# Changing a nanobody against a DUF5678 protein

The target is a DUF5678 domain-containing protein from the TACK group.

Target sequence: MSEILVLFDEYDKNWSWFMEHYEELAERFDGEFVAIYQQRVVDHEKDIGSLMKRIRKKYPLGQVLVEFVSKEKLAFII

Starting nanobody, numbered sequentially like the target: EVQLVESGGGLVQPGGSLRLSCAASGRSFSILLGGWYRQAPGKGRELVAGIDWSDGTTGYADSVKGRFTISRDNAKNTLYLQMNSLRPEDTAVYYCAFIVFRGDDGGGRIPLYWGQGTLVTVSS

Modelled complex:
């Protein structure tokens, strides 16, 4: 599998992991953005600017999923 | 948000060719990676081609290597898939996908967007 397909595949796994664990993430990090890398939360923050400054330093952006989580949005995920 | 519009699907005979297009539009985004997935009836979704938007580096699944060519037009935010030497087993709904950076108001998310799909049928 070529390097670029591996990156796409890994991001898709991050998305699937995020969706499967959304309820837990929303409970733990309500009102925050979470950064997912290799199917793990590697960082989280209420202020997206601060989060992205840290993420840019450590990870290629194409390999990190960054999304907002909220208890109020649980019904929209299902 | 970002909207994706796919086109170019249709009915074609084995050995034929089709070119798929996928245009992204919206505000405050830049594409990091582009890709094409396909899903045949009763099967899981398969990534068949990908491209790094910045340097144009491409990758292909073994099942399509040598027959399919992914490309992009940076100015139009458009992704292409040239499909040659088509076989009946290439019959599927083809989805474009983009991993994008949303640089809106002090930084942004890195979401994945999907098109609604375009049907390719390869039949004699």

Every structure and binding effect described here is a computational prediction, not a measurement.

## Mutant 1: R109M + I110M

In the binder's CDR3, Arg109 lies against target Phe33 and forms a salt bridge with Glu67. Binder Ile110 contacts the target's Met52, Leu61 and Val66, and its backbone hydrogen-bonds to Tyr11 and Val66. The double mutant is predicted to bind worse. No reliable pose emerges; losing the charge or the branched side chain could be responsible.

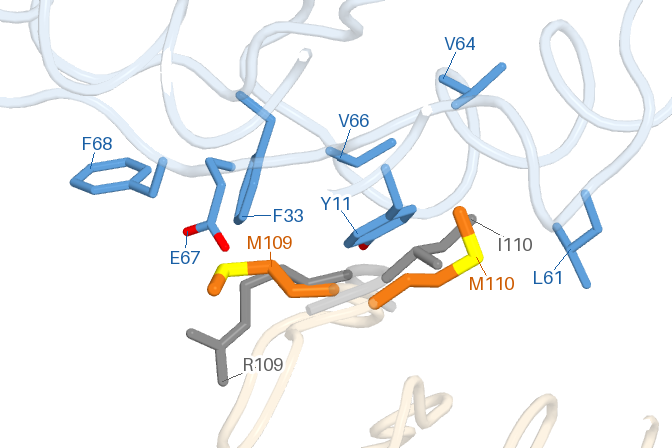
R109M and I110M near target Tyr11, Phe33, Val66 and Glu67, with old side chains gray, new ones orange and target residues blue. The close-ups each come from a single predicted structure, whose polar contacts are dashed; the text counts only contacts that most of the models share.

## Mutant 2: G35L

Gly35 in CDR1 grazes the target's Phe8. Predicted engagement falls sharply with leucine. The binder cannot be placed with confidence, suggesting little room for a side chain here.

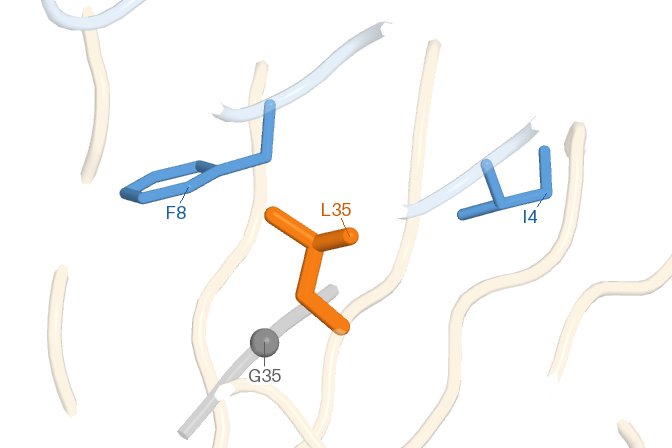
G35L near target Ile4 and Phe8.

## Mutant 3: D52R + I99V

Asp52 in CDR2 brushes target Ile4, while Ile99 in CDR3 rests on target Phe8 and Tyr11. This mutant likely ranks above the starting nanobody and becomes the working design. Arg52 packs against Ile4, Val99 retains only Tyr11, and framework Tyr37 gains a hydrogen bond to target Asp12. Arginine's reach and charge may suit this acidic helix, though either change could contribute.

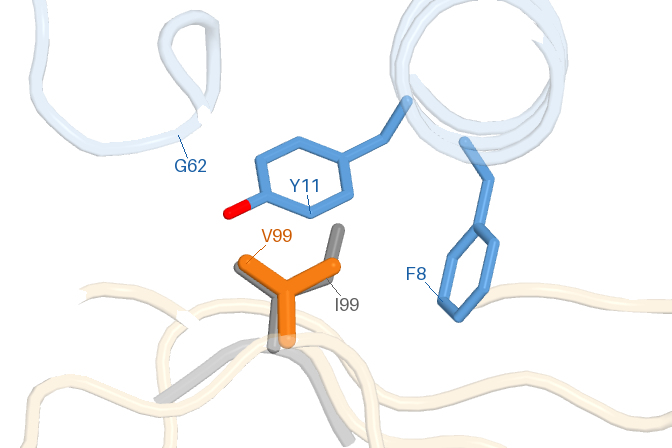
I99V near target Phe8 and Tyr11.

## Mutant 4: R52D + I110E

Binder Arg52 contacts target Ile4, and binder Ile110 sits among target Tyr11, Met52, Leu61 and Val66. The model suggests that these changes lower affinity. Asp52 still reaches Ile4 and Glu110 hydrogen-bonds to Tyr11, but its Met52 and Val66 contacts disappear. A carboxylate probably fits poorly in this hydrophobic patch, and reversing the charge at 52 may add to the cost.

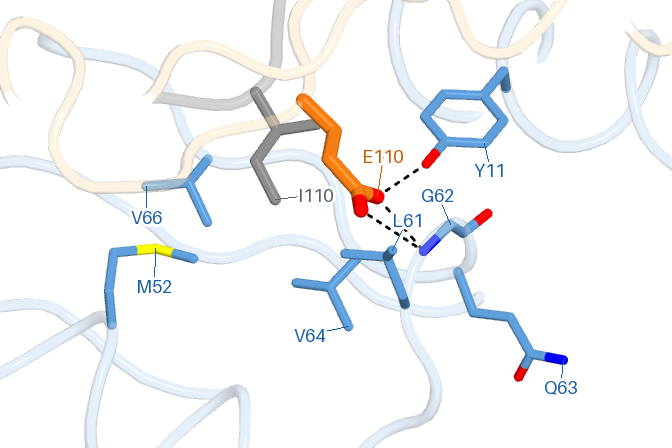
I110E near target Tyr11, Met52, Leu61 and Val66.

## Mutant 5: G34R + P111K

Gly34 in CDR1 barely meets target Phe8, and Pro111 in CDR3 lies against target Trp15 and Glu67. The mutant is expected to bind far worse. There is no dependable pose to interpret, but either long, charged side chain could crowd the interface.

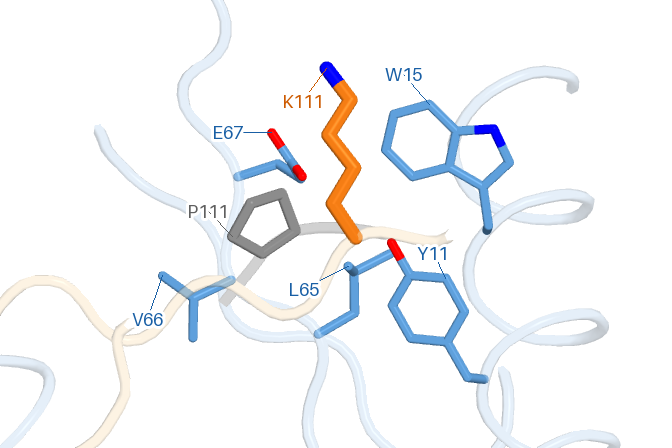
P111K near target Tyr11, Trp15 and Glu67.

## Mutant 6: G35Y

Binder Gly35, at the edge of target Phe8, now becomes tyrosine. Modelled engagement wanes greatly. Tyr35 packs against Phe8 and binder Trp114 reaches target Trp15, but binder Tyr37 and Leu112 lose Phe8, and Tyr37 loses its bond to target Asp12. Like leucine, the ring seems to take up space that the target needs.

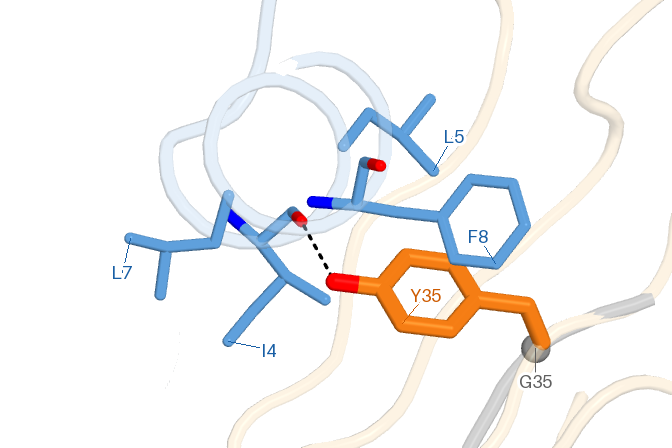
G35Y near target Ile4, Leu5, Leu7 and Phe8.

## Mutant 7: L32H + G107F

Leu32 in CDR1 contacts target Leu61, while Gly107 in CDR3 skims target Ile48, Gly49, Met52 and Arg56. This mutant likely ranks below the working design. His32 only brushes Leu61 and Gly62. Phe107 settles on Gly49, but binder Ile110 loses its packing and backbone bond with target Val66, perhaps because the added bulk displaces the loop.

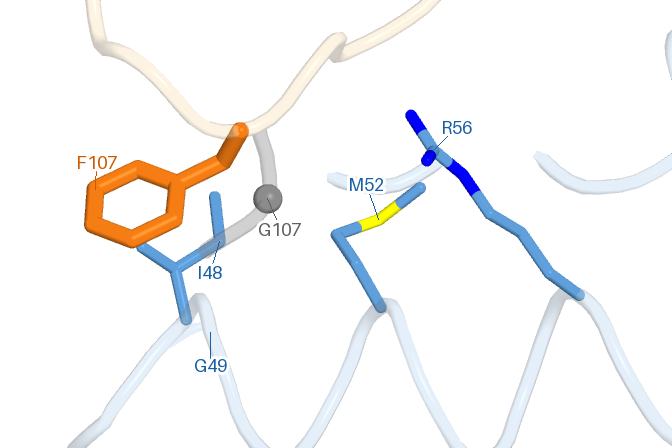
G107F near target Ile48, Gly49, Met52 and Arg56.

## Mutant 8: L32Y + L112K

Binder Leu32 touches target Leu61, and Leu112 in CDR3 touches target Phe8, Tyr11 and Trp15. The model suggests higher affinity, and both changes are carried forward. Tyr32 lies on target Gly62, where the lack of a side chain may accommodate a ring. Lys112 packs against Tyr11, bonds to it through the backbone and forms a salt bridge with target Asp12. Binder Gly106 also gains a backbone bond to target Arg56. These gains apparently outweigh losses that include binder Ile110's backbone bond to target Val66.

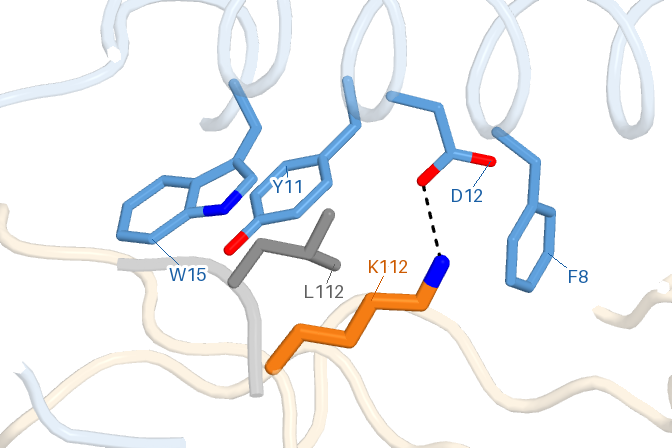
L112K near target Phe8, Tyr11, Asp12 and Trp15.

## Mutant 9: G106V + R109A

Binder Gly106 hydrogen-bonds to target Arg56, while binder Arg109 contacts target Ile48 and Val66 and pairs with Glu67. The mutant is predicted to bind less well. Val106 makes no lasting contact, and Ala109 merely grazes the target's Met52 and Val66. Both polar links are gone, a plausible cause of the decline.

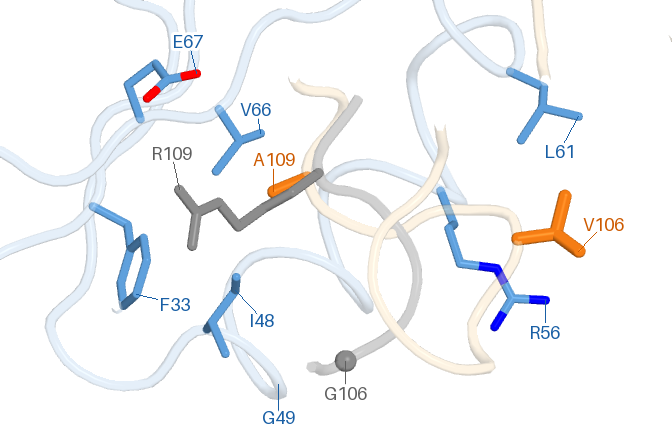
G106V and R109A near target Ile48, Arg56, Val66 and Glu67.

## Mutant 10: L33D + R52P

Leu33 in CDR1 packs against target Leu7 and Phe8. Binder Arg52 contacts target Ile4 and, in this design, forms a salt bridge with Glu3. Predicted engagement drops steeply. Both new residues touch Ile4, and Asp33 keeps Phe8, but the salt bridge vanishes, the pose shifts and binder Tyr32 leaves target Gly62. A charge against hydrophobic residues and a proline constraining CDR2 may both be disruptive.

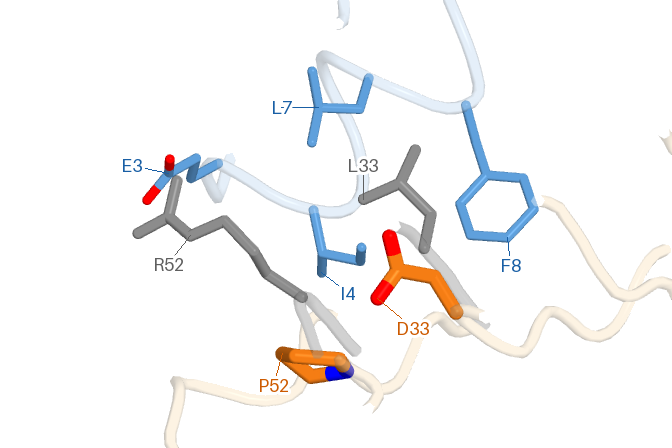
L33D and R52P near target Glu3, Ile4, Leu7 and Phe8.

## Mutant 11: R52Q + R109Y

The binder's Arg52 and Arg109 pair with the target's Glu3 and Glu67, respectively. With both replaced, the binder likely ranks below the working design. Gln52 retains target Ile4 and Tyr109 retains target Ile48 and Val66, but neither can form a salt bridge. Packing alone seems insufficient.

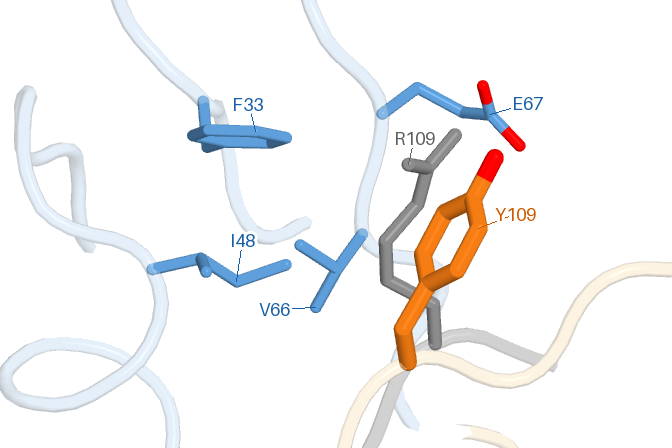
R109Y near target Phe33, Ile48, Val66 and Glu67.

## Mutant 12: G50W + G108N

Gly50 in CDR2 lightly touches target Ile4, Leu5 and Phe8; Gly108 in CDR3 lightly touches target Met52 and Val64. The model suggests much lower affinity. It finds no convincing pose, possibly because tryptophan obstructs the target helix or asparagine alters the loop.

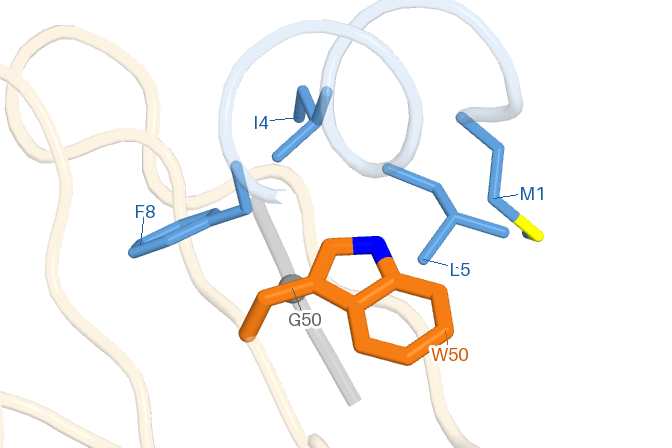
G50W near target Ile4, Leu5 and Phe8.

## Mutant 13: D105L

Asp105 in CDR3 rests against target Ile48. The mutant is expected to bind about equally well, and the working design keeps aspartate. Leu105 scarcely reaches Ile48, so its hydrophobic surface seems to go unused.

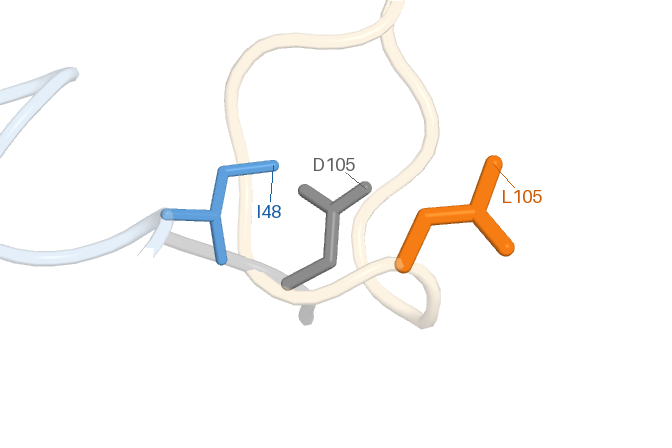
D105L near target Ile48.

## Mutant 14: T57S + R102D

Thr57 in CDR2 contacts target Ile4, while Arg102 in CDR3 has no steady partner on the target. Predicted engagement intensifies, and this becomes the working design. Ser57 still touches Ile4 and Asp102 remains out of steady contact, so the contacts do not explain the gain.

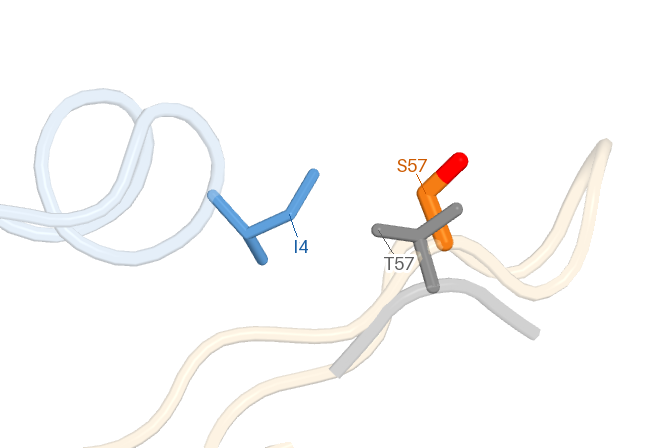
T57S near target Ile4.

## Mutant 15: R52S

Binder Arg52 packs against target Ile4, now without the Glu3 salt bridge. With serine, the binder likely ranks below the working design. Ser52 hardly reaches Ile4. This single change supports arginine here, probably for its length and perhaps its charge.

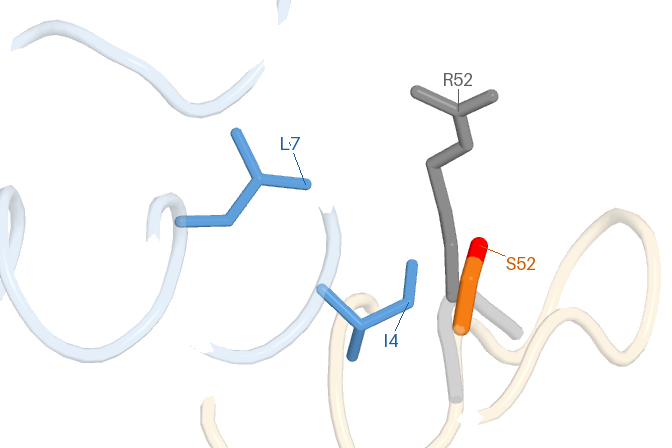
R52S near target Ile4 and Leu7.

## Mutant 16: Y32F + G34E

Binder Tyr32 lies on target Gly62, and binder Gly34 grazes target Phe8. The model suggests a large loss of affinity. Both contacts persist, leaving the cause unclear. Both mutants that charge position 34 fare very poorly, which casts suspicion on glutamate, but neither isolates that position.

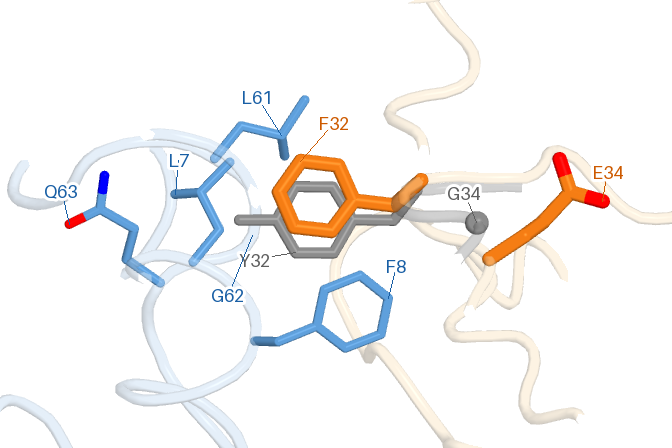
Y32F and G34E near target Phe8, Leu61 and Gly62.

## Mutant 17: P111I

Binder Pro111 now only brushes target Tyr11. The mutant is predicted to bind better, and isoleucine is retained. Ile111 itself adds little contact, but binder Gly107 gains a backbone bond to target Arg56, and binder Arg109 reaches target Met52 and the backbone of Val66. Although binder Ile110 loses its bond to Tyr11, removing proline may let CDR3 settle more favorably.

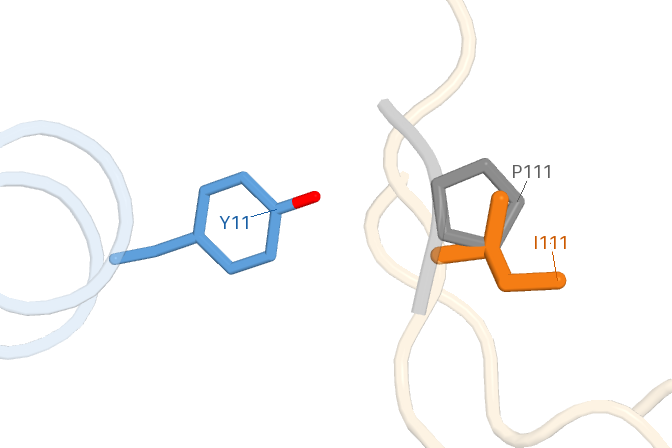
P111I near target Tyr11.

## Mutant 18: V99S + R109Y

Binder Val99 packs against target Tyr11. Binder Arg109 contacts target Met52, hydrogen-bonds to Val66 and pairs with Glu67. Modelled engagement weakens greatly. Ser99 loses steady contact, Tyr109 keeps hydrophobic packing but neither polar link, and binder Lys112 loses its backbone bond to Tyr11. Weakening two anchors together may explain the size of the drop.

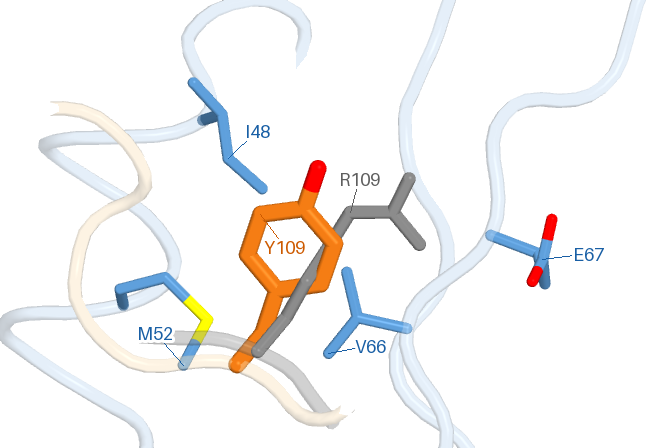
R109Y near target Ile48, Met52, Val66 and Glu67.

## Mutant 19: Y32L

Binder Tyr32, on target Gly62, reverts to leucine. This mutant likely ranks below the working design. Leu32 returns to target Leu61, binder Phe101 loses that residue, and binder Gly107 loses its bond to target Arg56. Despite some new contacts elsewhere, tyrosine appears to support a better CDR3 arrangement.

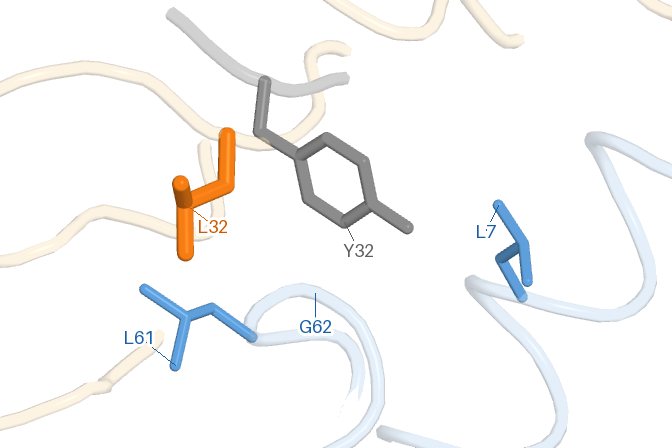
Y32L near target Leu61 and Gly62.

## The final design and what the target favors

The best design is mutant 17, carrying L32Y + D52R + T57S + I99V + R102D + P111I + L112K. It is predicted to bind far better than the start, with a confidently modelled interface.

Final sequence: EVQLVESGGGLVQPGGSLRLSCAASGRSFSIYLGGWYRQAPGKGRELVAGIRWSDGSTGYADSVKGRFTISRDNAKNTLYLQMNSLRPEDTAVYYCAFVVFDGDDGGGRIIKYWGQGTLVTVSS

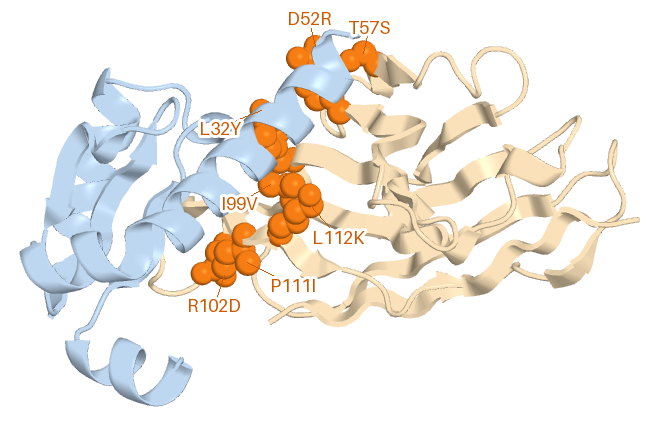
The final complex, with the target pale blue, the binder pale orange and changed side chains as orange spheres.

Along the target's first helix, the predictions favor hydrophobic and aromatic partners. Binder Leu33, Tyr37 and Leu47 surround target Phe8, and binder Val99 meets target Tyr11. Arginine suits binder position 52, beside target Ile4, while binder Tyr37 and Lys112 supply polar partners for target Asp12.

Around the target's Leu61, Gly62 and Val64, they favor the binder's Tyr32, Phe101 and Ile110. Binder Arg109 combines packing with a salt bridge to target Glu67; every mutant replacing it fares worse, though always alongside another change. Isoleucine is preferred to proline at binder position 111, apparently for its effect on the loop.

Above all, the predictions disfavor bulk at binder Gly35. With less certainty, because the changes come in pairs, they also argue against enlarging the binder's glycines at 34, 50 and 106 to 108, placing acids at 33 or 110, or putting serine at 99.